The target is 3'(2'),5-bisphosphonucleoside 3'(2')-phosphohydrolase from Pasteurellaceae, and the binder is a nanobody. Residues are numbered sequentially along each chain shown, not by an antibody scheme.

Target sequence: MSEENCHLPFEERQKWKEYWLIDPLDGTQQFINRTDQFSVLITLIRKNKPVLSIIHAPILSFTYYAIEGFGAFKKQGDQVKKLATNSVNLNRTFSDFPLRIAVGAREAQEKVRSILPKDFPCEFVVMGSSSLKSGLVAEGIVDCYVRLGQTGEWDTAAAEVLLGETNGQIFDPKFAPLTYNRREILINPPFVMVADKSVNWASVFQFN

Starting nanobody, the first template: EVQLVESGGGLVQAGGSLRLSCVASGIPVSYLSVAWYRQPPGNERDWVATIVIDSLSYADSVKGRFTVSRDNAKNTLYLQMNSLEPEDTATYYCWDPSNKIWGQGTLVTVSS

Modelled complex:
Amino acid sequence: MSEENCHLPFEERQKWKEYWLIDPLDGTQQFINRTDQFSVLITLIRKNKPVLSIIHAPILSFTYYAIEGFGAFKKQGDQVKKLATNSVNLNRTFSDFPLRIAVGAREAQEKVRSILPKDFPCEFVVMGSSSLKSGLVAEGIVDCYVRLGQTGEWDTAAAEVLLGETNGQIFDPKFAPLTYNRREILINPPFVMVADKSVNWASVFQFN
Amino acid sequence: EVQLVESGGGLVQAGGSLRLSCVASGIPVSYLSVAWYRQPPGNERDWVATIVIDSLSYADSVKGRFTVSRDNAKNTLYLQMNSLEPEDTATYYCWDPSNKIWGQGTLVTVSS
Repeated sequence: MSEENCHLPFEERQKWKEYWLIDPLDGTQQFINRTDQFSVLITLIRKNKPVLSIIHAPILSFTYYAIEGFGAFKKQGDQVKKLATNSVNLNRTFSDFPLRIAVGAREAQEKVRSILPKDFPCEFVVMGSSSLKSGLVAEGIVDCYVRLGQTGEWDTAAAEVLLGETNGQIFDPKFAPLTYNRREILINPPFVMVADKSVNWASVFQFN
Repeated sequence: EVQLVESGGGLVQAGGSLRLSCVASGIPVSYLSVAWYRQPPGNERDWVATIVIDSLSYADSVKGRFTVSRDNAKNTLYLQMNSLEPEDTATYYCWDPSNKIWGQGTLVTVSS
């Protein structure tokens, strides 16, 4: 199943026990604009759960991959690095770091600021590619990625495995996990990807 | 092993310019994500700027005055600092958040 043929009837696809979920060109606008940030996403879904993922950036020449229970990895050139478990500290008494938040566009910064506590110390990293932002979260380069706009299951499935292997998580505005092949429409709610699932994110994000 | 080494600090008059270097080893700088931090005397480290792939972010206090750039041939990141103010006086560090590595720092002193 892919972004280009995601219209299969739910009553038929809900019977699937195992399938591949593919986004052959994540970051279409980046590709059209000839930036280096577009990618290919491949995810194995087993019993409605992402269990194996590949995120490949062909121009930037790196690959994230993960297998449930086996870890998450980044390949760059000839080097392969196992990604570490991430930790996020919200206690500012002994920290020099604002919360680092990835967003897709400058306009999204204001909307994300509106769901944070007043004057909450944060910095934004603007990047067009959703899949590359998920890699930044898994590496701990940013603490979270907030997406308030529309995505499909194929946009987030690869990140589920990557983040799961690095102590991260994806959640919706009710702080519930996203679902895969459990909805008639394959469009995700708004989400936050977090580097460290142990943090009380309900104290950070105040959705309505 | 990834290492970061800063250089280029020194004494400069207010209004002047200075370019700091962060030389990377153990990884091509083209694949590196780096944040610049500074620690004013007697204070905590403050974020200055970040480069992630081609995405650049700056603290409000330095926007329009500081610029980050990358030189792949020299495996070096630069922080160009223009219109320097006495409040810019600090030890400047580069930080690799993925590998959890700080450089040793380079001191910048801006005199009035």

Nothing described here has been made or tested in a laboratory: the structures and the outcomes alike are computed, and every effect on binding is a prediction.

### Isoleucine 53 to threonine

This variant changes one residue in CDR2, the nanobody's second binding loop. It scores below the template. In the template, the binder's Ile53 packs against target Leu60 and Met127, two hydrophobic side chains. Threonine is smaller and carries a polar hydroxyl, so it probably offers these neighbours less hydrophobic surface. The model does not place Thr53 reliably enough to show what contacts it makes instead. Isoleucine 53 stays.

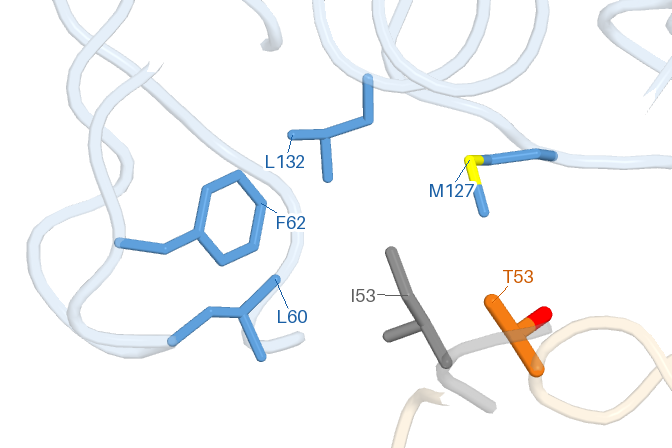
The mutation isoleucine 53 to threonine, with the old side chain in gray, the new one in orange and target Leu60, Phe62, Met127 and Leu132 in blue. These views use one predicted model apiece and draw its polar contacts as dashes; a bond that most other predictions lack is treated as absent in the text.

### Glycine 26 to asparagine with tyrosine 31 to aspartate

Two CDR1 residues change together, and the pair is predicted to diminish binding. Gly26 has only a marginal contact with target Gln79, whereas Tyr31 lays its aromatic ring against target Gln76. Aspartate has no ring and adds a negative charge, which may cost the packing on Gln76. Neither new side chain is modelled with confidence, and since the mutations arrive together, the loss cannot be assigned to one of them. The template is unchanged.

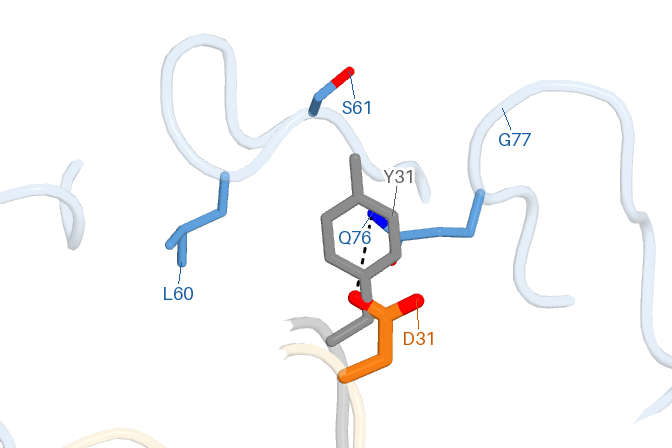
The mutation tyrosine 31 to aspartate, shown with target Leu60, Ser61, Gln76 and Gly77.

### Tyrosine 31 to phenylalanine with serine 98 to proline

Here one mutation falls in CDR1 and the other in CDR3, the third binding loop. Predicted affinity is lower than the template's. Tyr31 packs on target Gln76, and phenylalanine keeps the ring while losing the hydroxyl. Ser98 has more at stake: its backbone hydrogen-bonds to target Lys81, its side chain hydrogen-bonds to target Lys81 and Glu139, and it also packs on target Ile141. Proline has no hydroxyl to renew those side-chain bonds, a plausible source of the loss, though the pairing leaves the share of each mutation open. The poses of both new residues are uncertain, and the template keeps Tyr31 and Ser98.

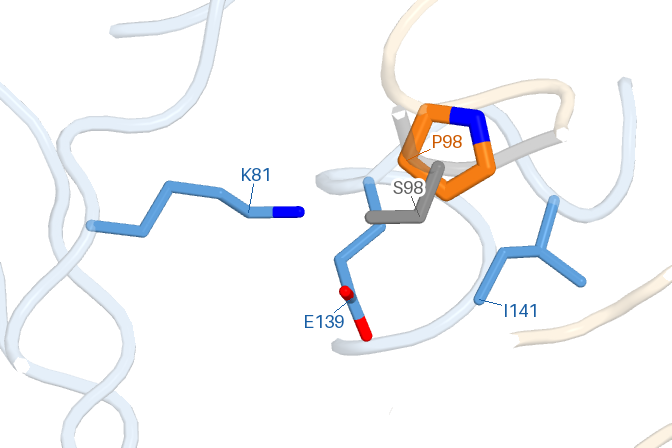
The mutation serine 98 to proline, shown with target Lys81, Glu139 and Ile141.

### Proline 97 to isoleucine

This single mutation in CDR3 is predicted to boost binding by a large margin. Pro97 packs on target Ile141, and Ile97 packs on the same residue. Isoleucine's flexible, branched hydrophobic side chain may simply suit that neighbour better. The changes elsewhere are mixed. The binder's Thr50 and Ser57 gain hydrogen bonds to target Glu123, while Ser98 loses its backbone hydrogen bond to Lys81 and its bond to Glu139. The contacts alone do not account for the size of the gain. The variant becomes the new template.

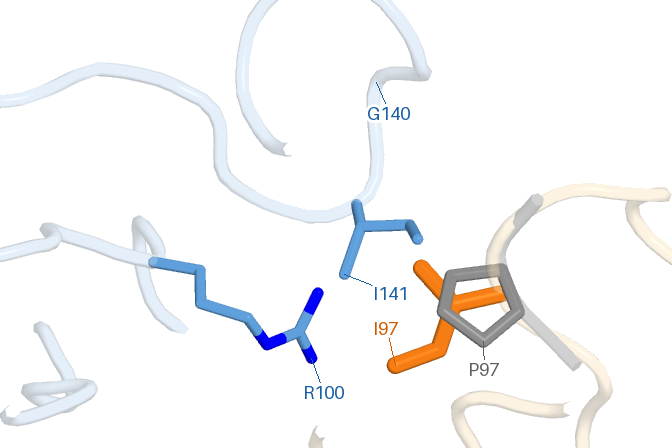
The mutation proline 97 to isoleucine, shown with target Arg100, Gly140 and Ile141.

### Serine 98 to arginine

Next to the new Ile97, serine gives way to arginine. The variant scores far below the template. Ser98 now packs on target Ile141, a contact that a small side chain can make. Arginine is much longer and positively charged, and its bulk is probably hard to fit in the same space. The model gives it no dependable position, so any replacement contacts remain unknown. The template retains Ser98.

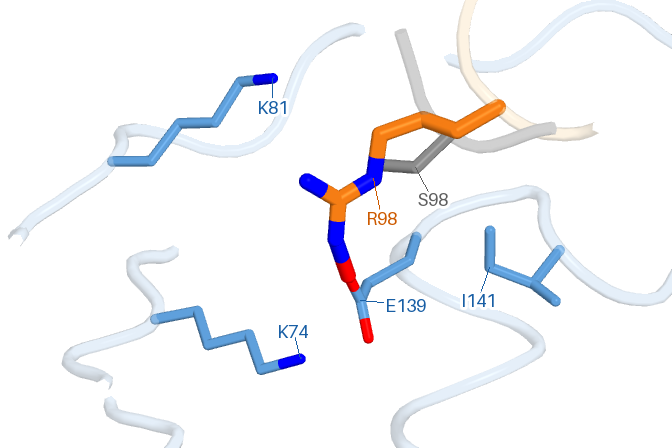
The mutation serine 98 to arginine, shown with target Lys74, Lys81, Glu139 and Ile141.

### Serine 57 to alanine

This mutation, in CDR2, removes little more than a hydroxyl group. The modelled interface deteriorates sharply. In the template, the side chain of Ser57 hydrogen-bonds to target Glu123, an acidic residue. Alanine's methyl group cannot form a hydrogen bond, and losing that interaction is the likeliest reason for the drop. Ala57 itself is not confidently placed. Serine 57 remains in the template.

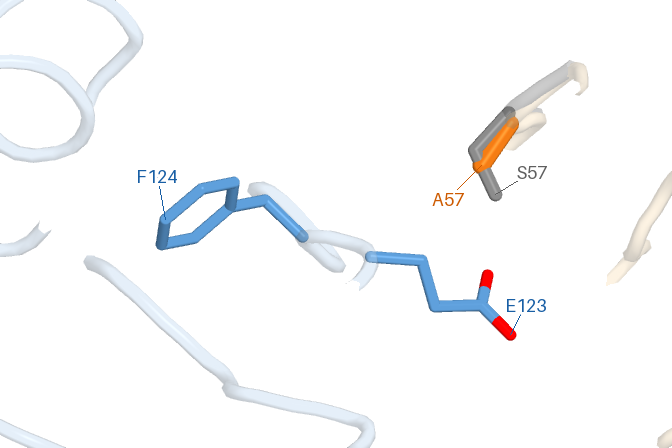
The mutation serine 57 to alanine, laid onto the earlier design's pose, with target Glu123 and Phe124.

### Aspartate 54 to leucine

Also in CDR2, an acidic residue is exchanged for a hydrophobic one. Predicted affinity is lower than the template's. Asp54 has no lasting contact with the target, and neither does Leu54. The one recorded gain lies elsewhere, where the binder's Ile97 now also packs on target Arg100. Nothing in these contacts explains the poorer result, and it is best left unexplained. The template keeps Asp54.

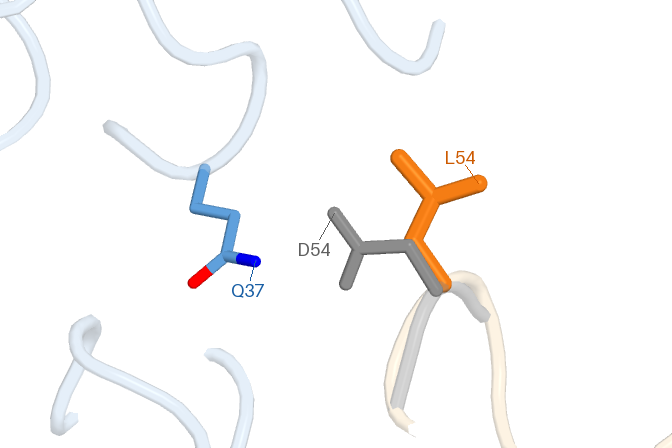
The mutation aspartate 54 to leucine, shown with target Gln37.

### Serine 98 to asparagine

Position 98 changes again, this time to an uncharged polar residue. The variant is predicted to bind far less well than the template. As before, what is at risk is the packing of Ser98 on target Ile141. Asparagine is bulkier than serine and brings a polar amide towards a hydrophobic neighbour, which may be enough to disturb the fit. Its modelled position is too uncertain to confirm this. Serine 98 is kept.

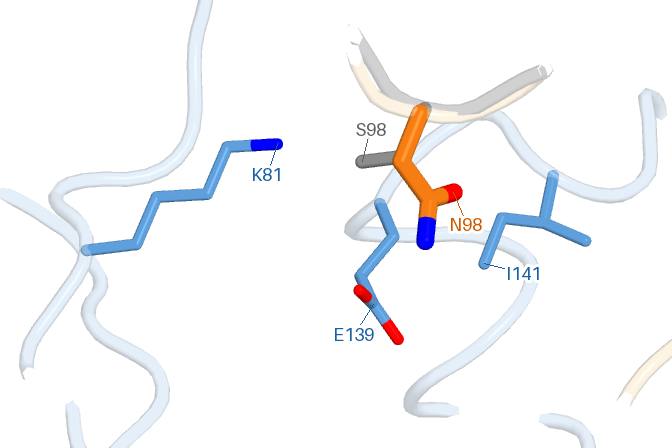
The mutation serine 98 to asparagine, laid onto the earlier design's pose, with target Lys81, Glu139 and Ile141.

### Tyrosine 31 to tryptophan with serine 98 to glycine

One mutation enlarges an aromatic residue in CDR1, and the other strips the side chain from a CDR3 residue. Together they improve the modelled interface. Tyr31 packs on target Gln76, while Trp31 covers both Gln76 and Gly77, as its larger ring system would allow. Ser98 gives up its packing on target Ile141, leaving Gly98 with only slight contact with Lys81 and Ile141. The wider aromatic surface is a reasonable explanation for the gain, but the two mutations are not tested apart. Both pass into the new template.

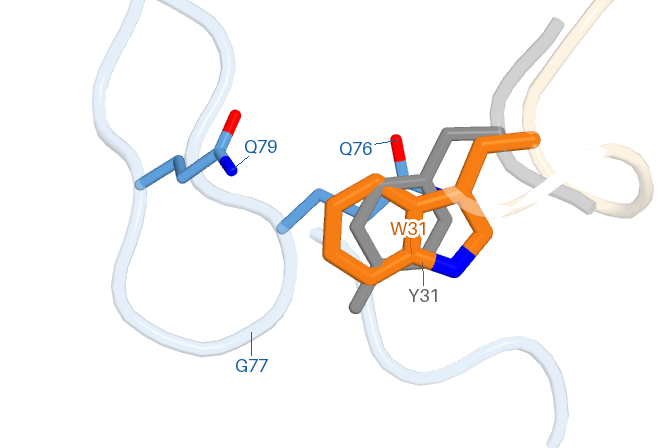
The mutation tyrosine 31 to tryptophan, shown with target Gln76, Gly77 and Gln79.

### Isoleucine 97 to valine with glycine 98 to threonine

Two neighbouring CDR3 residues change at once. The variant scores far below the template. Ile97 packs on target Ile141; valine is also hydrophobic but one carbon shorter, so it may reach that residue less well. Gly98 makes only slight contact with target Lys81 and Ile141, and threonine adds bulk there. Neither new residue has a trustworthy pose, and the result does not show which mutation matters more. Ile97 and Gly98 stay.

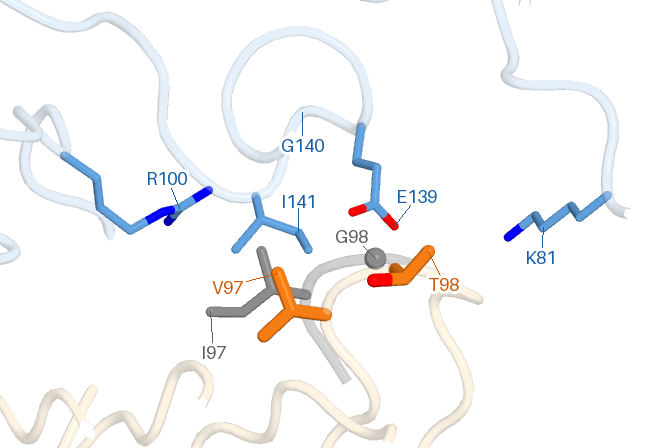
The mutations isoleucine 97 to valine and glycine 98 to threonine, shown with target Lys81, Arg100, Glu139, Gly140 and Ile141.

### Tryptophan 31 to arginine

A single mutation in CDR1 replaces the large aromatic residue with a charged one. Predicted affinity is much lower. Trp31 packs across target Gln76 and Gly77. Arginine is long enough to extend over a surface, but it has no aromatic ring, and that is the probable loss. Its contacts cannot be read from the model with any confidence. Tryptophan 31 remains.

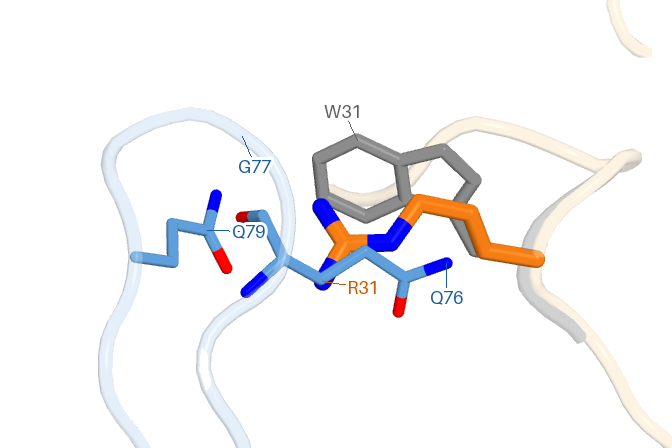
The mutation tryptophan 31 to arginine, laid onto the earlier design's pose, with target Gln76, Gly77 and Gln79.

### Isoleucine 53 to tyrosine

In CDR2, an aliphatic side chain becomes a larger aromatic one. The variant scores above the template. Ile53 packs on target Met127, and Tyr53 packs on both Met127 and Leu136. The greater reach of the aromatic side chain probably accounts for the added hydrophobic contact. Nearby, the binder's Ser55 also gains packing on target Val125. Tyrosine 53 is carried forward in the new template.

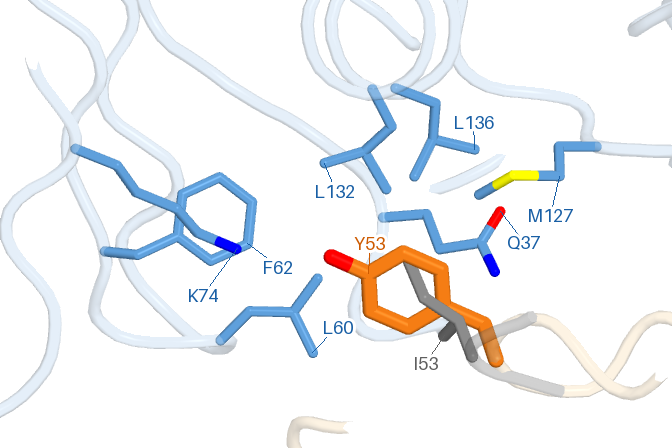
The mutation isoleucine 53 to tyrosine, shown with target Gln37, Leu60, Phe62, Lys74, Met127, Leu132 and Leu136.

### Serine 33 to asparagine with valine 52 to tyrosine

Both mutations, one in CDR1 and one in CDR2, put larger side chains where small ones touch the target. The modelled interface deteriorates severely. Ser33 packs on target Ile141, and Val52 packs on target Val125, Leu136 and Ile141. The extra bulk may not fit among residues already in close contact. The model settles on no clear pose for either replacement, and their separate effects are unknown. The template keeps Ser33 and Val52.

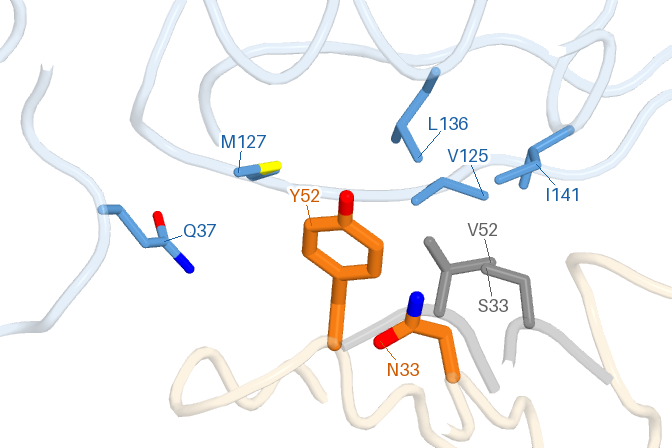
The mutations serine 33 to asparagine and valine 52 to tyrosine, shown with target Gln37, Val125, Met127, Leu136 and Ile141.

### Tyrosine 53 to aspartate

The CDR2 tyrosine is replaced by a short, negatively charged residue. This is predicted to diminish binding greatly. Tyr53 packs on target Met127 and Leu136, both hydrophobic. Aspartate brings a charge that such neighbours cannot satisfy, a likely reason for the fall. No reliable contacts are seen for Asp53. Tyrosine 53 stays in place.

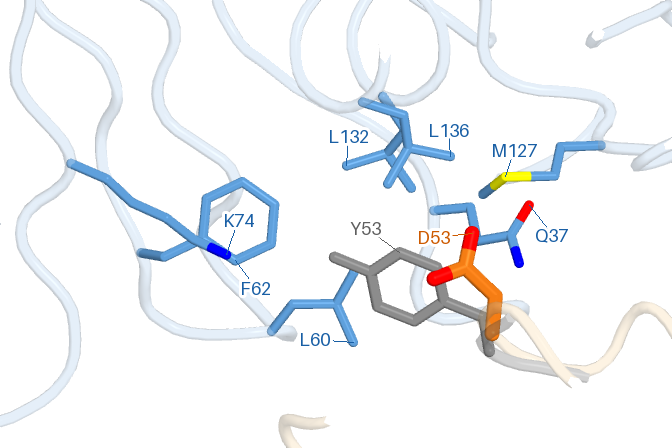
The mutation tyrosine 53 to aspartate, laid onto the earlier design's pose, with target Gln37, Leu60, Phe62, Lys74, Met127, Leu132 and Leu136.

### Valine 52 to asparagine with asparagine 99 to alanine

One mutation makes a CDR2 residue polar; the other makes a CDR3 residue nonpolar. The variant scores far below the template. Val52 packs on target Val125, Leu136 and Ile141, while Asn99 hydrogen-bonds to target Lys81. Both changes seem to set polarity against its surroundings: an amide enters a hydrophobic cluster, and alanine's side chain cannot hydrogen-bond to the lysine. Neither residue is placed with confidence, and the two effects cannot be separated. The template is retained.

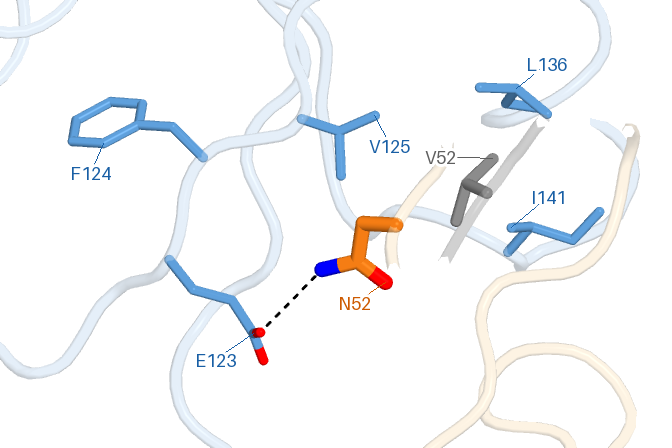
The mutation valine 52 to asparagine, shown with target Glu123, Phe124, Val125, Leu136 and Ile141.

### The final design

The best design overall is the template that carries tryptophan 31, tyrosine 53, isoleucine 97 and glycine 98. It is predicted to be far better than the starting nanobody, and its modelled interface is confident.

Final nanobody: EVQLVESGGGLVQAGGSLRLSCVASGIPVSWLSVAWYRQPPGNERDWVATIVYDSLSYADSVKGRFTVSRDNAKNTLYLQMNSLEPEDTATYYCWDIGNKIWGQGTLVTVSS

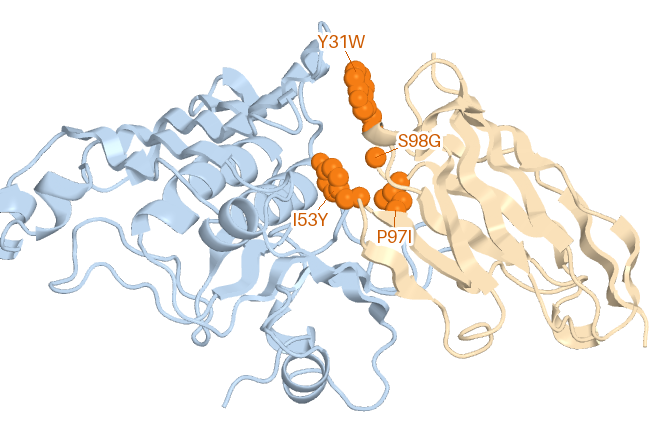
The whole final complex, with the target in pale blue, the binder in pale orange and the side chains that differ from the starting design as orange spheres.

### What this target wants from a binder

The predictions favor a hydrophobic centre flanked by a few specific hydrogen bonds. At position 53, a large side chain with hydrophobic surface suits target Met127 and Leu136: tyrosine scores above isoleucine, while threonine and aspartate fall short. Val52 fills the neighbouring space against target Val125, Leu136 and Ile141. Tyrosine and asparagine both accompany large losses there, though each came with another mutation, so keeping valine is the cautious choice.

Position 97 favors isoleucine against target Ile141. Proline is clearly poorer, and valine fails in company with threonine 98. Position 98 seems to want very little side chain. Arginine and asparagine each do badly alone, and proline and threonine do badly in pairs. Glycine is in the final design, but its own contribution is not isolated from that of tryptophan 31.

Position 31 appears to call for a broad aromatic residue over target Gln76. Arginine is strongly disfavored, while the evidence against aspartate and phenylalanine comes only from paired mutations.

Among the polar positions, Ser57 has the clearest support, since losing its hydroxyl, and with it the hydrogen bond to target Glu123, is predicted to be costly. Thr50 bonds to the same glutamate in the final model, and Asn99 bonds to target Lys81; both look worth keeping, but neither has been tested alone. Asp54 also merits keeping over leucine, although its contacts do not show why.

What to avoid, then, is charge or lost hydrophobic surface at position 53, bulk at position 98, and the removal of the hydroxyl at position 57.